# Minibinder mutations at the interface with Darcynin

The target was Darcynin from an unclassified Rhizobacter, or possibly one domain of it.

Target sequence: MSRVHTFFMLLQATSHWRSLDAEQRAAFRERVLVLVFQNFPSLRLRQFETCASRWDTQCAEVAVWETPDLDEYHAAVEALHACEYFGRPYFEVINVIPTRGECWREDDFAVSQSCAL

Starting minibinder: SSASDRRMARLYRLLIRYLERRLLRRIKQFERVDPSDSEAARKIIAEIRALALFITALRIIVAALMSGDPEAFEEDDDDDSVYIRPFDYRRPQ

Computed backbone of the complex, before any changes:
């Protein structure tokens, strides 16, 4: 009953996101925390921002979602589409990789729904 | 590094191996694409590039988690190197 679902989102930050300065980015992250994630106390998202001047488009980012409740995950993703996170967008979803279990093996990863990967 | 960090690093290593197997399959698929079908070739190359970028990002994340050094995520921006900066959408307790 209390299984924790994990989703890896492979994201690409857009020019809209890259045009923001550090203060603007921090303010936006706090707004998402307050407006979206306060509504879903069991949902966690950790985003790993990639910073490099010479990394191709310098924007391959990994976001890790953890939740015991898939409905919260889907509602949060919908809310992110309703704001600049996915709506402007600041981030494009390249691939979503769900997991199948709590004891991880290579075959515990579901097939990606995105053809980009 | 914490026990939580070590568990997440293990999960990321498994994900890297999964993505590496997919990358190899796409490379083999590219070798078999009809040379006259340039759209199919470009699509497969785009997938190969994307997989390589995410594998690289995950390897940096794993290395930082396994080092146990909280400064491993906060590298100097003046360097040509790539670094990763985490942000948690959840307040610490």
């Amino acid at each position: 009953m209390s299984r924790v679902h994990t989703f890896f989102m492979l994201l690409q930050a857009t020019s809209h996101w890259r045009s923001l300065d550090a203060e603007q980015r921090a303010a936006f992250r706090e707004r998402v925390l307050v407006l979206v994630f306060q509504n879903f106390p069991s949902l966690r998202l950790r985003q790993f921002e990639t910073c490099a001047s010479r990394w191709d488009t310098q924007c391959a980012e990994v976001a890790v979602w953890e939740t015991p409740d898939l409905d919260e995950y889907h509602a949060a993703v919908e809310a992110l589409h309703a704001c600049e996170y996915f709506g402007r967008p600041y981030f494009e979803v390249i691939n979503v990789i769900p997991t199948r279990g709590e004891c991880w093996r290579e075959d515990d990863f579901a097939v990606s729904q995105s053809c980009a990967l | 590094s914490s026990a939580s960090d070590r568990r997440m690093a293990r999960l990321y290593r498994l994900l890297i191996r999964y993505l590496e197997r997919r990358l190899l399959r796409r490379i083999k698929q590219f070798e078999r694409v009809d040379p006259s079908d340039s759209e199919a070739a470009r699509k497969i190359i785009a997938e190969i590039r994307a997989l390589a970028l995410f594998i690289t990002a995950l390897r940096i994340i794993v290395a930082a988690l396994m080092s146990g050094d909280p400064e491993a995520f906060e590298e100097d921006d003046d360097d040509d190197s790539v670094y990763i900066r985490p942000f948690d959408y959840r307040r610490p307790q």

All structures and binding effects described here were inferred by computation, not observed.

## The two helices

In the L14→R + A50→I mutant, predicted recognition of the target was far poorer than in the starting design, which remained the template for mutation. Binder L14, in helix 1, had packed against target W104, R105 and F109, while A50, in helix 2, only grazed target L117. The mutant could not be placed reliably. A charge near target R105 may have been unfavorable, but neither mutation was isolated.

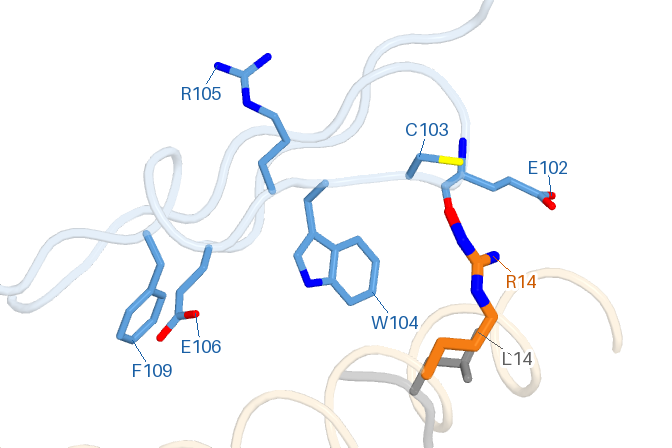
L14→R near target W104, R105 and F109, with the old side chain gray, the new one orange and target residues blue. In every panel, a dashed line is a polar contact in that particular model; only those that persist from model to model count as bonds in the text.

L14→R + A46→Y gave a binder predicted to be far looser than the template, again without a dependable pose. Binder A46, in helix 2, had made no stable target contact. Suspicion therefore fell on the shared arginine, although it was never tested alone.

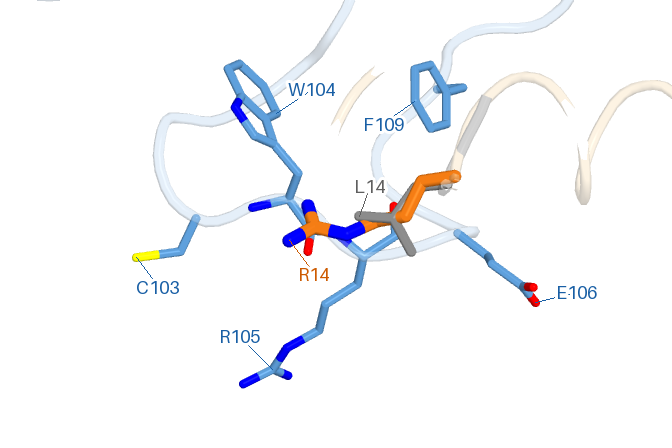
L14→R, overlaid on the template pose, beside target W104, R105 and F109.

## The binder strand

The D88→V mutant looked, in the predictions, like a large step backward. Binder D88 had packed against target R46 and formed a salt bridge with it. Valine cannot pair with that charge, which may explain why no convincing complex emerged.

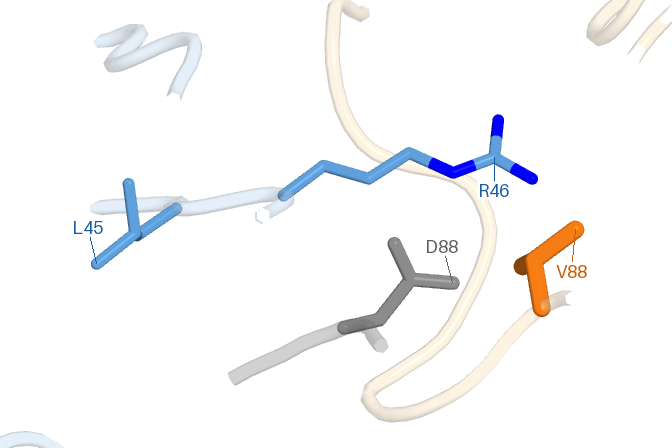
D88→V, overlaid on the template pose, beside target L45 and R46.

With E47→W + R85→M, predicted engagement faded sharply, and the pose was uncertain. Binder E47, in helix 2, had only brushed target A116, and binder R85 had made a backbone hydrogen bond to target E49. Methionine could in principle keep that bond, so the contacts did not explain the loss.

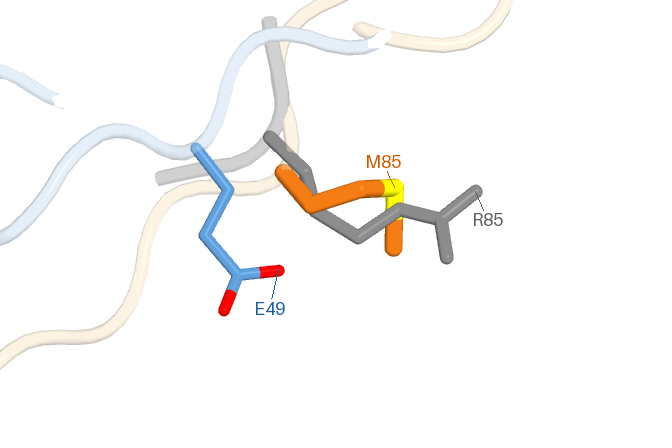
R85→M beside target E49.

In the P86→Y mutant, modelled recognition was poorer than in the template. Tyrosine packed on target F48, as proline had. Binder D88, Y89 and R91 gained contacts with target R44, L33 and Q38, respectively, but binder Y12 lost target F48, and binder F54 lost target L11 and A60. Gains around the strand apparently came at the helices' expense.

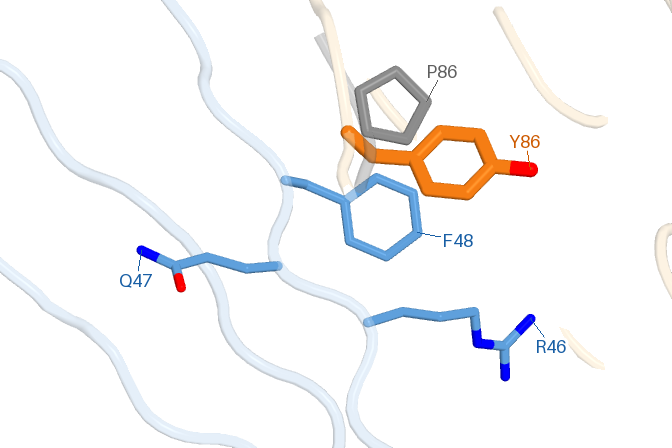
P86→Y near target R46, Q47 and F48.

## The hydrophobic face of helix 1

Y12→L produced a binder predicted to be tighter, and it became the template. Binder Y12 had contacted target F8, F48 and V64, whereas leucine kept only F8. Binder M8 now packed on target F48 and V64, and binder D5 formed a salt bridge with target R46. The benefit may thus have come from how the neighboring residues settled.

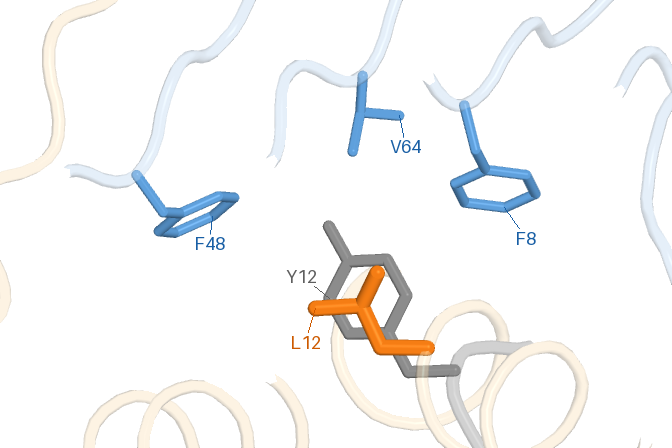
Y12→L beside target F8, F48 and V64.

The L15→E mutant appeared to be a major setback for predicted binding, and it had no reliable pose. Binder L15 had rested on a nonpolar patch formed by target F8, I97 and F109, where burying a carboxylate would probably be costly.

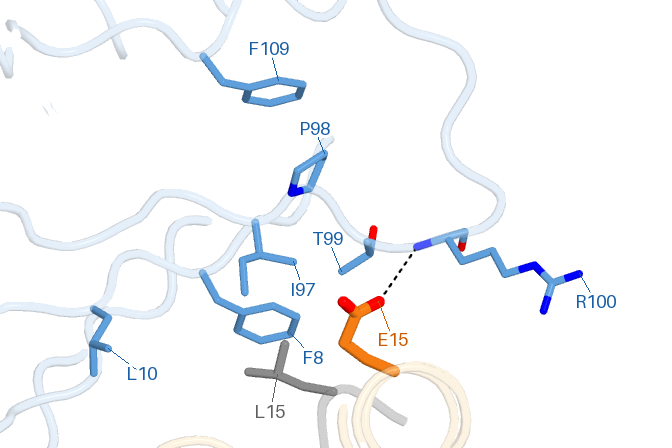
L15→E near target F8, I97 and F109.

With L12→F + A50→M, engagement was expected to remain steady, and the template was kept. Binder F12 added target F48, V62 and V64 to the F8 contact, and binder M50 reached target I94. Binder R85 packed on target E49, and a salt bridge between binder D88 and target R44 appeared as that between binder D5 and target R46 disappeared. A ring at position 12 was thus tolerated in this pairing, but the extra packing brought no net gain.

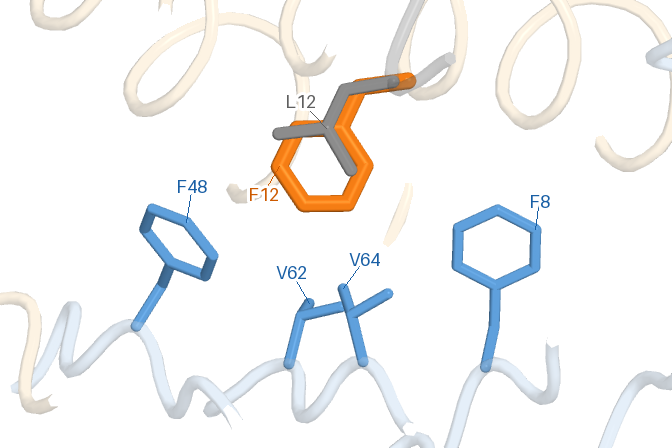
L12→F beside target F8, F48, V62 and V64.

In the L15→W mutant, computed recognition was far poorer than in the template, and the binder's position was unresolved. Tryptophan is hydrophobic but much larger than leucine, suggesting that the site beside target F8 and I97 demanded the right shape as well as nonpolar character.

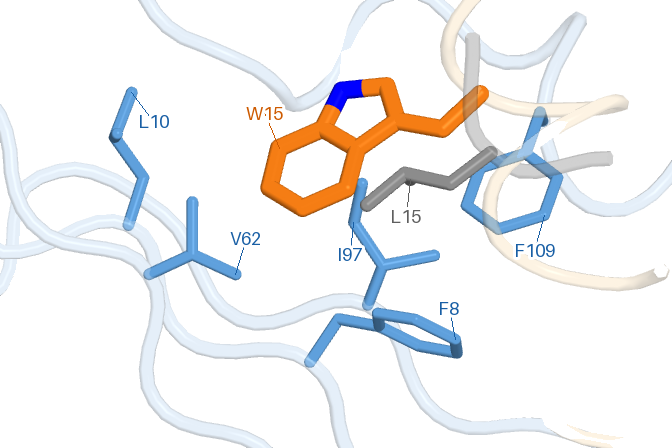
L15→W near target F8, L10, I97 and F109.

## The strand, loop and helix flanks

Y83→F gave a binder predicted to be about as tight as the template, and it was not adopted. Both rings packed on target C51, and binder F83 also showed a backbone hydrogen bond to it. Binder A57 lost target T50. The tyrosine hydroxyl seemed dispensable.

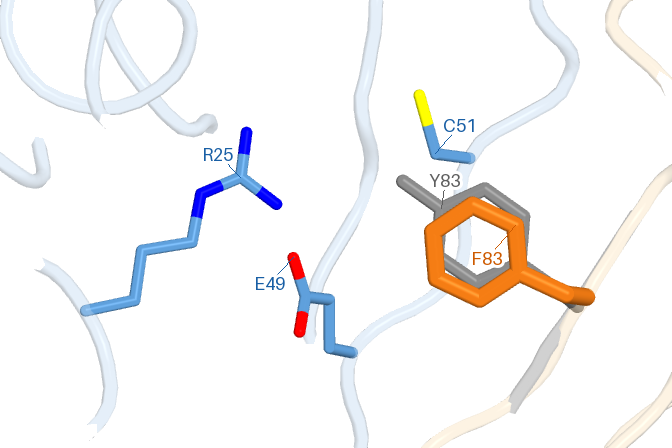
Y83→F near target R25, E49 and C51.

The R7→S + D78→R mutant looked neutral in the predictions and was set aside. In helix 1, serine gave up the salt bridge from binder R7 to target E66, while binder loop position 78 made no lasting contact with either side chain. Binder A57 again lost target T50. The salt bridge appeared nonessential, at least in this combination.

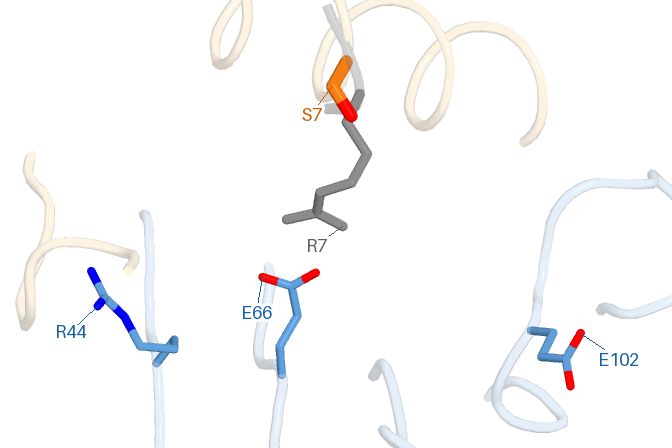
R7→S near target R44, E66 and E102.

With Y18→F + L53→E, modelled engagement weakened greatly. In helix 1, binder F18 kept tyrosine's contact with target I97 but lost F109. In helix 2, binder E53 lay against target W55, whereas leucine had packed on A60. Binder F54 also lost target L11 and I94, and binder A57 lost target T50. The new charge may have unsettled helix 2, but its effect could not be separated from the missing hydroxyl's.

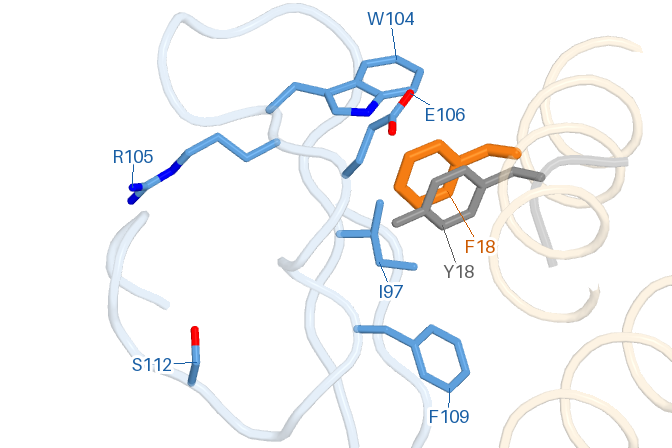
Y18→F near target I97, W104 and F109.

In the L14→M + P86→Y mutant, predicted recognition improved, and both mutations joined Y12→L in the template. Binder M14 kept target F109 but released W104 and R105, while binder Y86 packed on target R46 as well as F48. Binder L53 and V82 gained target Q58 and W55, respectively, and binder A57 lost target T50. The salt bridge from binder D5 to target R46 disappeared, and binder R7 approached that like-charged arginine. P86→Y had fared worse alone, when position 12 was still tyrosine. Either L14→M drove the gain, or Y86 became useful in its new surroundings, or both contributed.

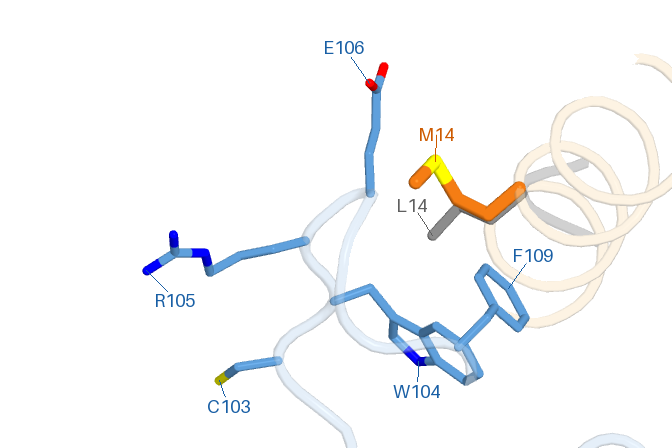
L14→M beside target W104, R105 and F109.

## Helix 1 and the strand entry

L11→Q yielded a binder predicted to be looser than the template. Glutamine still touched target W104, as binder L11 had, but binder R7 lost its salt bridge to target E66 and moved away from R46, and binder M8 lost target F48. A polar side chain may have seated the helix less well.

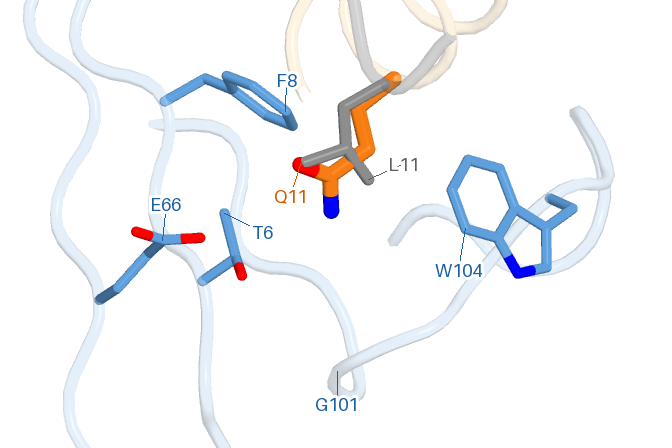
L11→Q near target F8, E66 and W104.

The M8→Y mutant looked like a substantial predicted regression. Tyrosine retained methionine's contacts with target R46, F48 and V64, and it added packing and a hydrogen bond to target E66. Binder L11 gained target F8, and binder R7 left the like-charged target R46. These seemingly favorable changes did not explain the outcome.

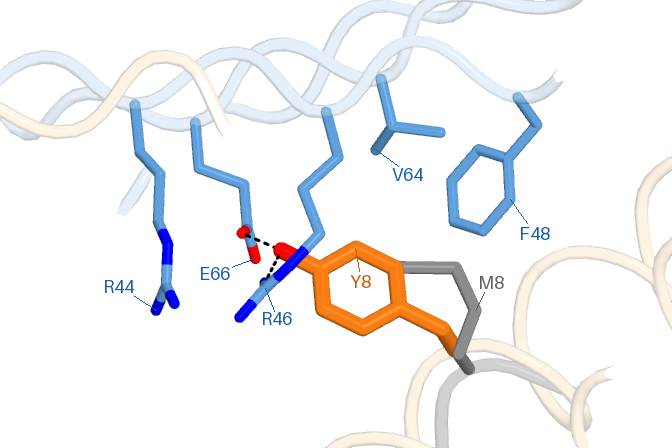
M8→Y beside target R46, F48, V64 and E66.

With S81→T + Y83→H, predicted engagement held steady, and the template was retained. Binder loop residue 81 remained marginal, brushing only target S53. Binder H83 kept the backbone hydrogen bond to target C51 but lost the packing against it. Binder F73 gained target F48, while binder V82 lost target W55. Position 83 seemed fairly indifferent to which ring it carried.

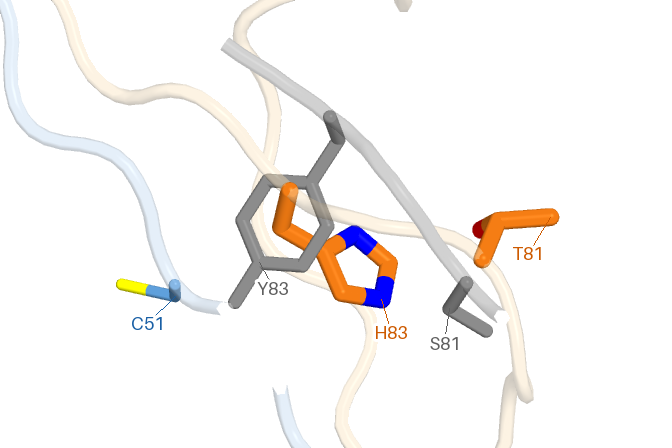
Y83→H + S81→T near target C51.

In the L15→Y mutant, computed recognition was far poorer than in the template, and no trustworthy pose was found. Binder L15 had packed on target F8 and I97. Together with glutamate and tryptophan, this result suggested a snug site suited to an aliphatic side chain.

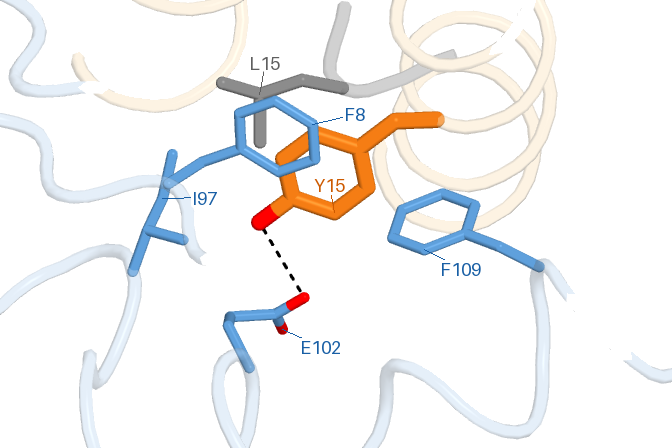
L15→Y near target F8, I97 and F109.

L11→K + A57→L gave a binder expected to be looser than the template. Binder K11 kept target W104 and formed a salt bridge with target E66, while binder R7 lost its own bridge there and left target R46. In helix 2, binder L57 packed on target A60 and V62, where alanine had only skimmed T50 and A60, but binder F54 lost target L11. Lysine may merely have replaced one salt bridge with another, although neither mutation was isolated.

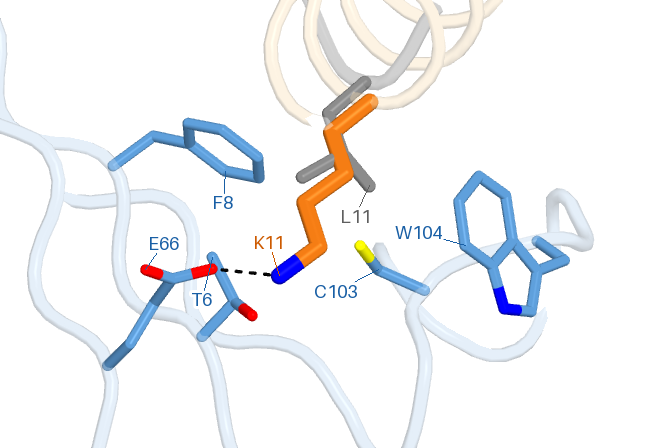
L11→K near target F8, E66 and W104.

## The complete interface

The best design carried Y12→L + L14→M + P86→Y. It was predicted to bind far better than the starting minibinder, with a confidently modelled interface.

Final sequence: SSASDRRMARLLRMLIRYLERRLLRRIKQFERVDPSDSEAARKIIAEIRALALFITALRIIVAALMSGDPEAFEEDDDDDSVYIRYFDYRRPQ

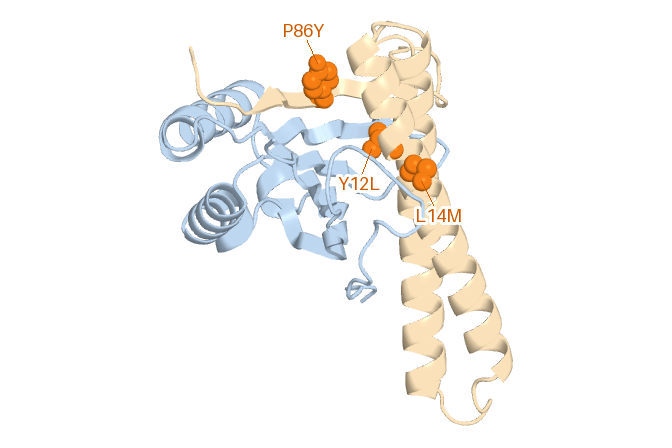
The final complex, with the target pale blue, the binder pale orange and the side chains changed from the start as orange spheres.

The predictions favored a largely nonpolar face on helix 1: binder M8 against target F48 and V64, L11 against W104, L12 and L15 against F8, and M14 and Y18 against F109. Leucine was preferred at position 15 over charged or large aromatic residues, and at position 12 over tyrosine. Tyrosine at 8 was disfavored, as were mutants carrying polar residues at 11 or arginine at 14.

On helix 2, the favored model placed binder L53 and F54 against target A60, with F54 also reaching target L10, L11 and I94. Binder L58 and I61 covered target V62. Most of these positions were not varied, but the pair that included glutamate at 53 fared poorly.

The binder strand paired with the target through backbone hydrogen bonds from positions 83, 85, 87 and 89, with binder Y89 packing on target V32, L33 and F37. The predictions favored aspartate over valine at 88, beside target R44 and R46, and tolerated several rings at 83. Tyrosine at 86 was favored only in the design that also carried L12 and M14. Throughout, added contacts did not reliably improve predicted binding, particularly when packing was lost elsewhere.